Engineer: What is the starting design, and how does it sit on its target?

Analyst: It is an 89-residue minibinder against a transcription initiation protein from an unclassified Treponema, possibly just one domain of that protein. All structures and binding changes here are computed predictions, with no laboratory measurement behind them.

Engineer: The target sequence is: MKYLLIIGHDDNFGPSQSLISRIMDWNEEMSERKILLDSNPLKPWIEAKTIRVRNGKPEVLPGSFSDSTEKISAYALVSCKSESEAISIACAHPMAMEAVIEVRPIWEDIAAM

The starting binder is: MTPLEKKAALLFQKAKIAQDKHFYNSYLIVKKTRAIARLRAAGASGEDQKIIKRDKKEIKINEKLAEKYGKLYNKYYSQYEEVVAKINS

Structure prediction before any mutation:
Amino acid sequence: MKYLLIIGHDDNFGPSQSLISRIMDWNEEMSERKILLDSNPLKPWIEAKTIRVRNGKPEVLPGSFSDSTEKISAYALVSCKSESEAISIACAHPMAMEAVIEVRPIWEDIAAM
Amino acid sequence: MTPLEKKAALLFQKAKIAQDKHFYNSYLIVKKTRAIARLRAAGASGEDQKIIKRDKKEIKINEKLAEKYGKLYNKYYSQYEEVVAKINS
């Protein structure tokens, strides 16, 4: 079963080299266990563009569409045996202690419809 | 927005950009340091020695940039906090 780990932090977050190294250790372990499918850091939310099309008219606004104080900064796509496993590996991710992770299940059956 | 609110928003934007440049350079330092360690553990060939030399030179550049942008972040964020305090006074 696939899950998207949505990794975020508030404006007071400053990652140390130690934290970065621990994240790379987590990535390596999850890849070796064939859990991690893909992961990247994202550029800051202020570089995002938010798109809406209303009545055939496109609107392109700078920034994120989210009002959350915790801004998305990375993602990890994982394949787990269960939601319990997805939560367990997210709890072990270094960003869970220093910031926040959302575990979002992926609809895998939607492509068969 | 008021002039003070516009100033706070600009300082916040500058702080965030500096923070992300600090992160990017810190990430490159860690990545290259780990790559060097792996090459050495594997018995580093003559071609590997060229890669190690290049990566060490690049790490020195990334260290200078990470320090620069870390200081810029602290500066802009402190200025942002001062402006927010004036808005809230």

Which residues meet?

Analyst: The binder's first helix makes nearly all the contacts. Its F12, Q13 and D20 rest against target D11, I46 and P44, respectively, and its Q19 hydrogen-bonds to the backbone of target F13. Binder F23, Y27 and V30 cover a largely nonpolar patch that includes target P15, I20, M24 and P41. Farther along, binder R34 forms salt bridges with target D25 and E28, and binder R38 also pairs with E28. This design is the parent sequence until a mutant outperforms it.

Engineer: What does F12L do in the binder's first helix?

Analyst: It comes out level in the prediction, so the parent sequence keeps F12. The phenylalanine lies against target D11, while the smaller leucine reaches target I46 instead. One contact seems to make up for the other.

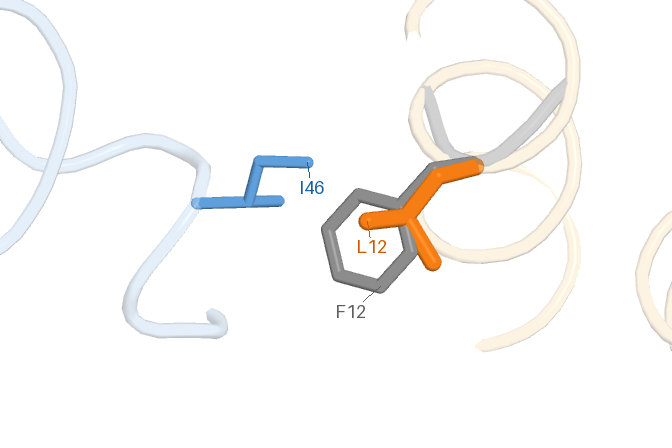
F12L beside target I46, with the old binder overlaid on the new pose, the old side chain gray, the new one orange and target residues blue. Throughout, dashed lines are the polar contacts of just the one model drawn; the discussion ignores those that don't recur across predictions.

Engineer: And Q13N, next door?

Analyst: The prediction is essentially unchanged, and Q13 stays. Asparagine keeps the amide on a shorter side chain and still touches target I46, so the extra length appears to matter little.

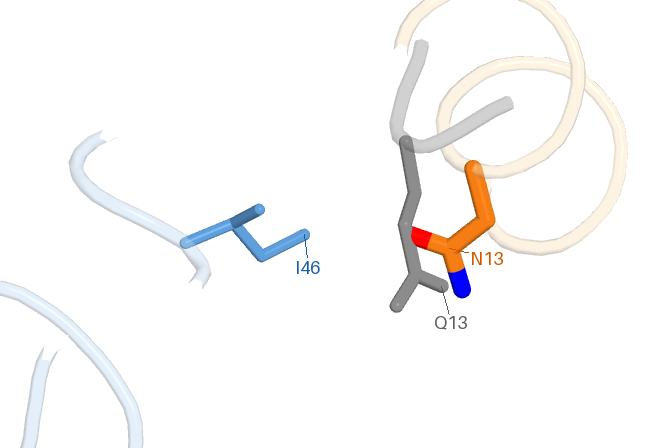
Q13N with target I46.

Engineer: What about V30R?

Analyst: That mutant comes out behind in the prediction and is dropped. Valine sits against target Q17, I20, S21 and M24. Arginine hydrogen-bonds to Q17 and S21 but loses M24, and the binder shifts, costing its F23 the contact with target P41 and its R34 a hydrogen bond to S21. Despite gains elsewhere, a long, charged side chain probably fits this partly nonpolar spot less well.

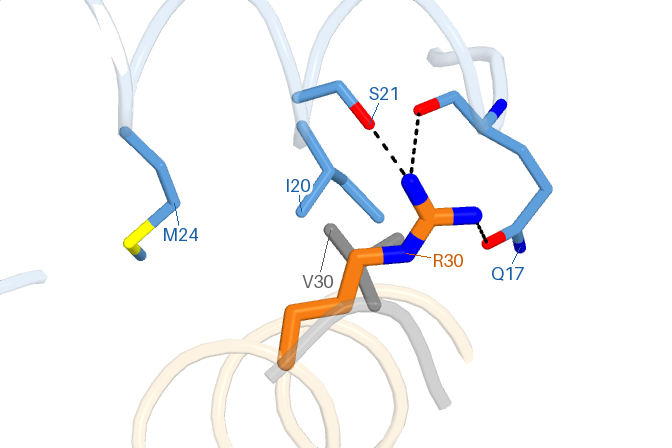
V30R with target Q17, I20, S21 and M24.

Engineer: How does V30F/R34W fare?

Analyst: It falls far behind in the prediction, and neither substitution is kept. The model cannot place this binder reliably, so there are no new contacts to read. Two bulky rings replace a compact valine and the arginine that pairs with target D25 and E28. Crowding or lost charge pairing could be responsible, and this mutant cannot separate them.

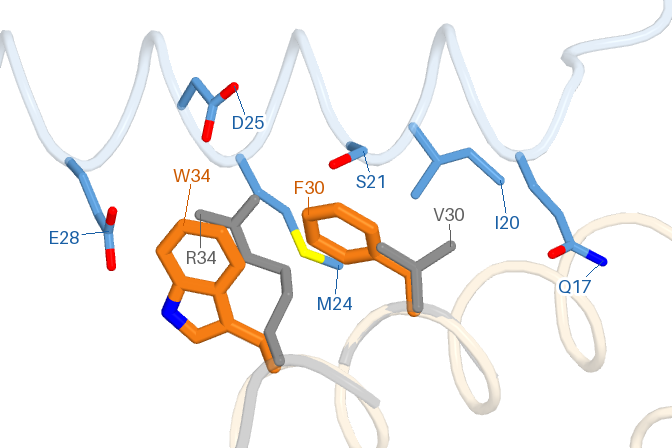
V30F/R34W overlaid on the earlier pose, with target Q17, I20, S21, M24, D25 and E28.

Engineer: What happens with D20R/S26Y?

Analyst: The pair ties with the parent sequence in the prediction and is not carried forward. Arginine keeps the aspartate's contact with target P44 and adds a salt bridge to E47, but also approaches the like-charged K43. Tyrosine packs against target Q17, which serine only grazes. Meanwhile binder Q19 loses its hydrogen bond and binder F23 leaves target P41, so gains and losses may cancel.

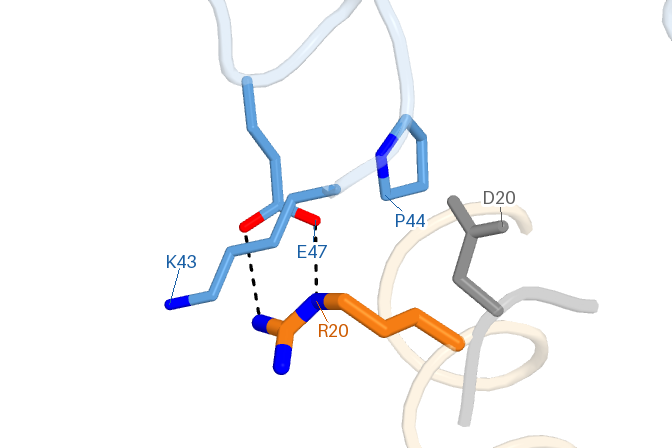
D20R with target K43, P44 and E47.

Engineer: And V30L?

Analyst: There is no real change in the prediction, so valine remains. Leucine holds target I20 and S21 but gives up Q17 and M24 as the pose moves. The position seems to tolerate a somewhat larger aliphatic side chain without benefiting from it.

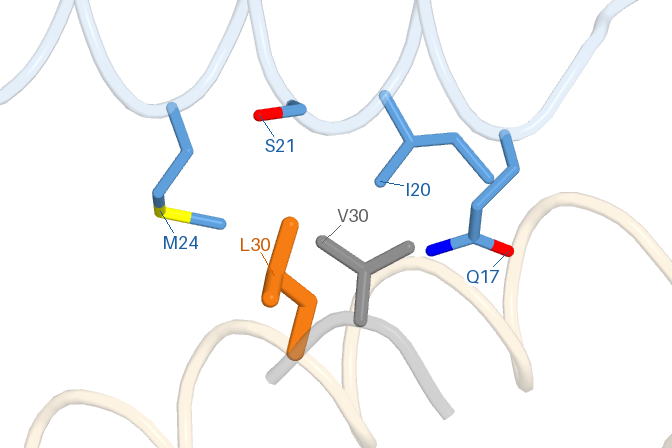
V30L with target Q17, I20, S21 and M24.

Engineer: What does R34T do?

Analyst: It comes out far behind in the prediction, and R34 stays. The arginine hydrogen-bonds to target S21, lies along M24 and pairs with D25 and E28. With short, neutral threonine, no dependable pose emerges. Since this substitution stands alone, it suggests that the arginine's reach and charge anchor this end of the helix.

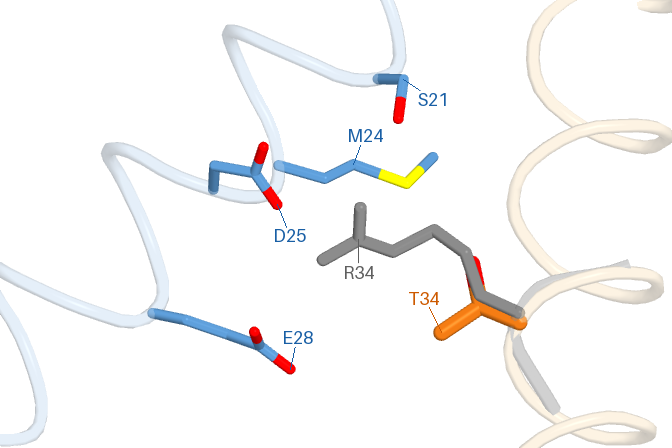
R34T overlaid on the earlier pose, with target S21, M24, D25 and E28.

Engineer: What about K16V?

Analyst: This mutant comes out ahead in the prediction and becomes the parent sequence. In the starting pose, lysine only brushes target H9, D11 and W45. Valine settles against target P44 and I46, so the likely gain is nonpolar packing from a position that was doing little.

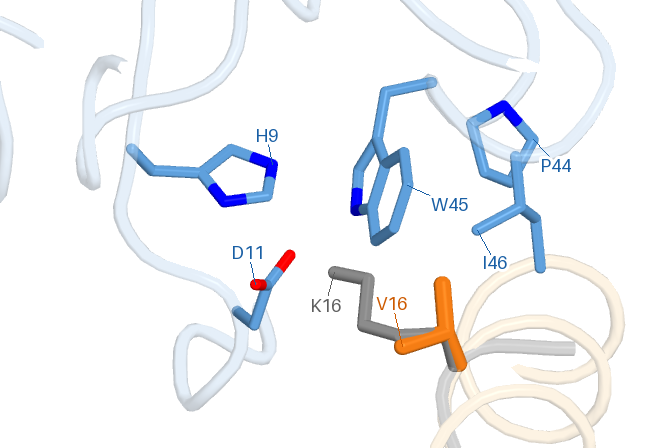
K16V with target H9, D11, P44, W45 and I46.

Engineer: How does F23N/R38Q compare with that parent sequence?

Analyst: It trails by a wide margin in the prediction and is discarded. Phenylalanine covers target P15, I20 and P41, whereas the small, polar asparagine keeps only P15. Glutamine cannot form the arginine's salt bridge and hardly reaches target E28. Both losses plausibly hurt, but their shares are unknown.

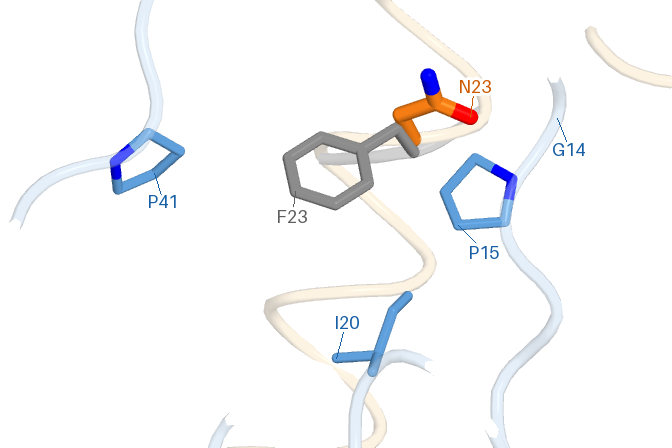
F23N with target G14, P15, I20 and P41.

Engineer: And R34E?

Analyst: The prediction puts it far behind, with no trustworthy pose, so R34 is retained. Glutamate would bring a negative charge toward target D25 and E28. Repulsion may contribute, but neutral threonine also fares very poorly, so losing the arginine's interactions is the simpler shared explanation.

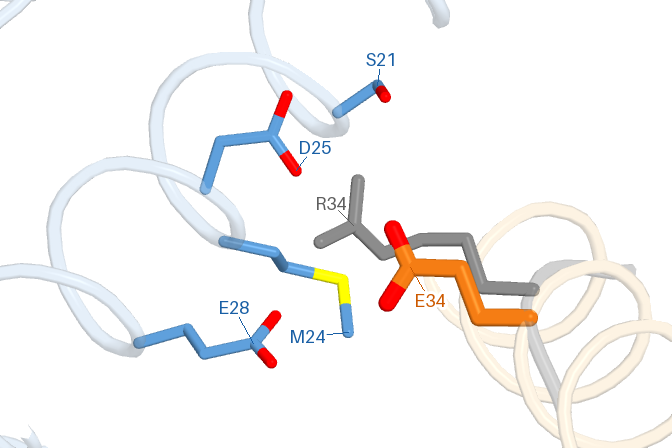
R34E with target S21, M24, D25 and E28.

Engineer: What does D20E/Y24W do?

Analyst: It moves ahead in the prediction, and both substitutions join V16 in the new parent sequence. The contacts do not explain why. Glutamate, like aspartate, touches target P44 and sits near the like-charged E47, and neither ring at binder position 24 has a consistent target contact. Small gains and losses occur elsewhere, and neither substitution can take the credit alone.

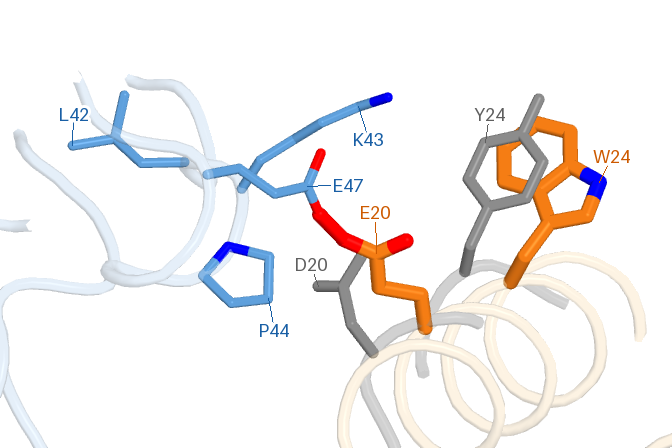
D20E/Y24W with target L42, K43, P44 and E47.

Engineer: What happens with V16K, which restores the starting residue?

Analyst: It comes out ahead in the prediction, giving a parent sequence with K16, E20 and W24. The pose shifts, and lysine now packs against target D11 and hydrogen-bonds to the backbones of D11 and F13. Binder I17 takes over the valine's contacts with target P44 and I46, while binder E20 reaches target H9. The preferred residue at position 16 apparently depends on its neighbors: valine with D20 and Y24, lysine with E20 and W24.

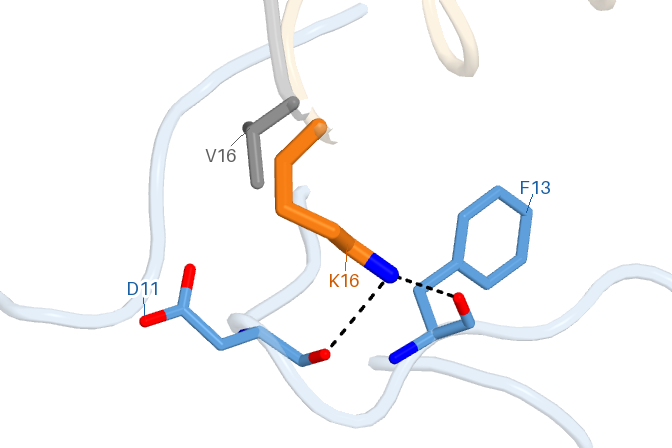
V16K with target D11 and F13, the old binder overlaid on the new pose.

Engineer: And K16Q?

Analyst: Glutamine comes out behind in the prediction, so lysine stays. It touches target I46 in place of the hydrogen bonds to the D11 and F13 backbones. The binder moves, its I17 leaves target P44 and I46, and its E20 leaves H9. Lysine's long, charged side chain probably helps hold the pose that allows those contacts.

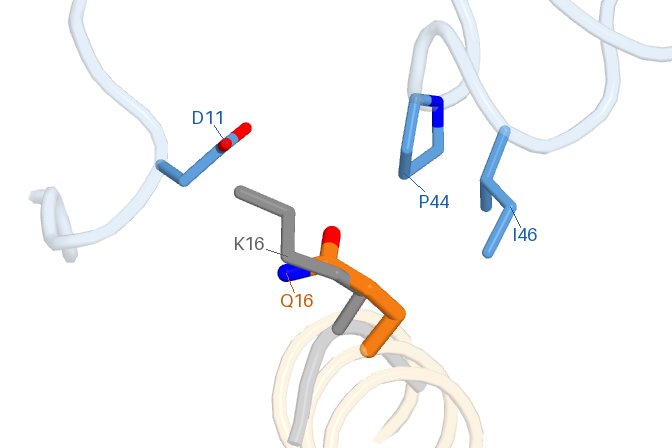
K16Q with target D11, P44 and I46, the old binder overlaid on the new pose.

Engineer: What about Q19L?

Analyst: It lands far behind in the prediction and is set aside. The local contacts say little, since glutamine now only skims target F13, G14 and P15, and leucine skims F13. However, the pose shifts and binder K16 loses its hold on target D11 and F13. Glutamine may support that arrangement indirectly.

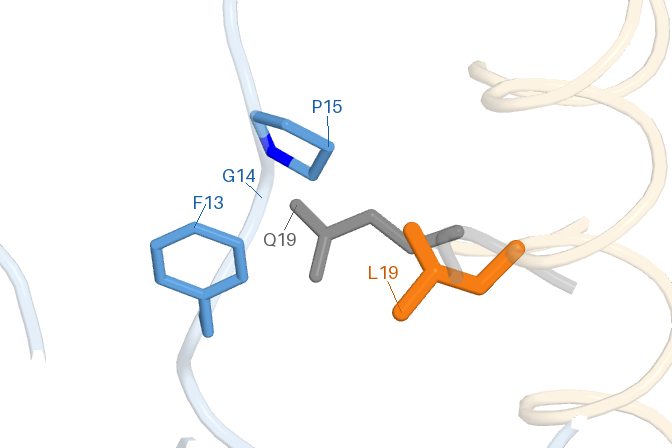
Q19L with target F13, G14 and P15.

Engineer: How does K21R/K31E do?

Analyst: It comes out about even in the prediction, and both lysines remain. Arginine at 21 preserves the packing on target P44 and the salt bridge with E47. Glutamate at 31 still touches target M24 but loses the hydrogen bond to the S39 backbone, which seems dispensable in this combination.

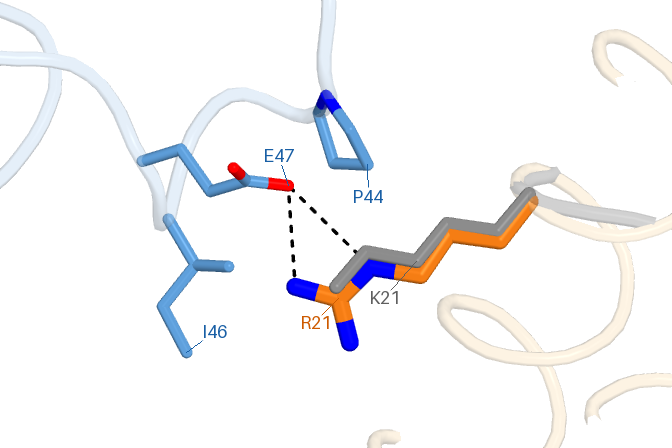
K21R with target P44, I46 and E47.

Engineer: And I17M?

Analyst: Methionine falls behind in the prediction, leaving isoleucine in place. Both touch target P44 and I46, so the contacts do not account for the difference. The branched, less flexible isoleucine may simply fit more snugly.

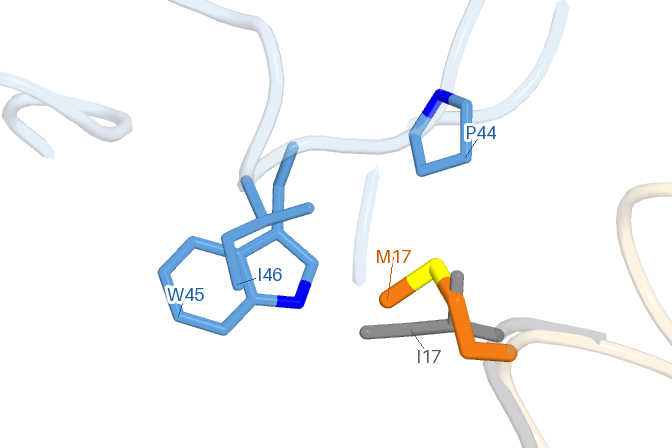
I17M with target P44, W45 and I46.

Engineer: What does E20Y do?

Analyst: The mutant comes out far behind in the prediction, and E20 is kept. Tyrosine still packs on target H9 and P44 but lacks the glutamate's hydrogen bond to H9. Binder I17 also loses target P44, and binder K31 loses its bond to the S39 backbone. The rigid ring may disturb the seating of the helix, a problem not evident with the flexible arginine tried in the earlier background.

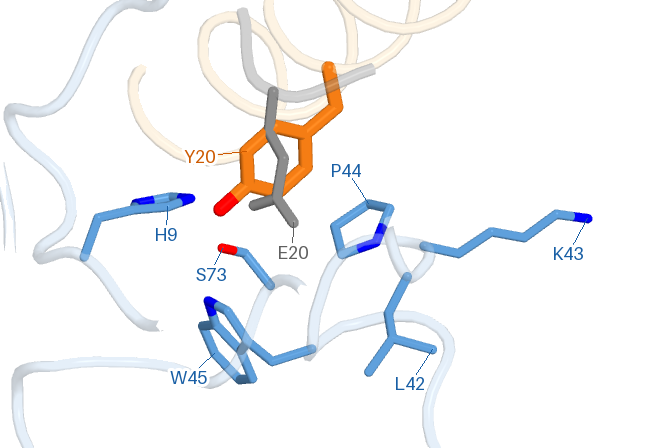
E20Y with target H9, L42, K43, P44, W45 and S73.

Engineer: Which design is best overall?

Analyst: It is the starting design plus D20E/Y24W, with K16 restored: MTPLEKKAALLFQKAKIAQEKHFWNSYLIVKKTRAIARLRAAGASGEDQKIIKRDKKEIKINEKLAEKYGKLYNKYYSQYEEVVAKINS

It comes out far ahead of the start in the prediction, with a confidently modelled interface. In this pose binder W24 packs against target P41, S73 and A74, and binder Y27 lies on target I20, I23, M24 and P41 while hydrogen-bonding to N27.

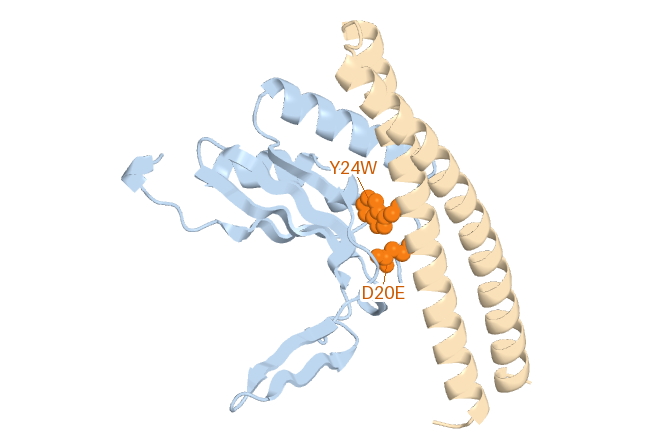
The whole final complex, with the target pale blue, the binder pale orange and side chains that differ from the start as orange spheres.

Engineer: So what does this target want from a binder?

Analyst: The predictions favor a helix with a nonpolar middle and polar anchors on either side. At one end, binder R34 supplies a long, positive side chain for target D25 and E28, accompanied by R38. In the middle, binder F23, W24 and Y27 lay aromatic rings over the surface around target I20 and P41, though none is tested alone, and position 30 suits valine or leucine. At the other end, with E20 and W24 present, the predictions favor lysine at 16 for the target's D11 and F13 backbones, isoleucine at 17 for P44 and I46, glutamine at 19, and glutamate at 20 for H9. Binder positions 12, 13 and 21 tolerate the conservative substitutions tried.

The predictions argue against replacing R34, against making F23N/R38Q together, and against arginine at 30, glutamine at 16, methionine at 17, leucine at 19 or tyrosine at 20. They also favor retesting a position once its neighbors change, because a shift in pose can reverse which side chain suits it.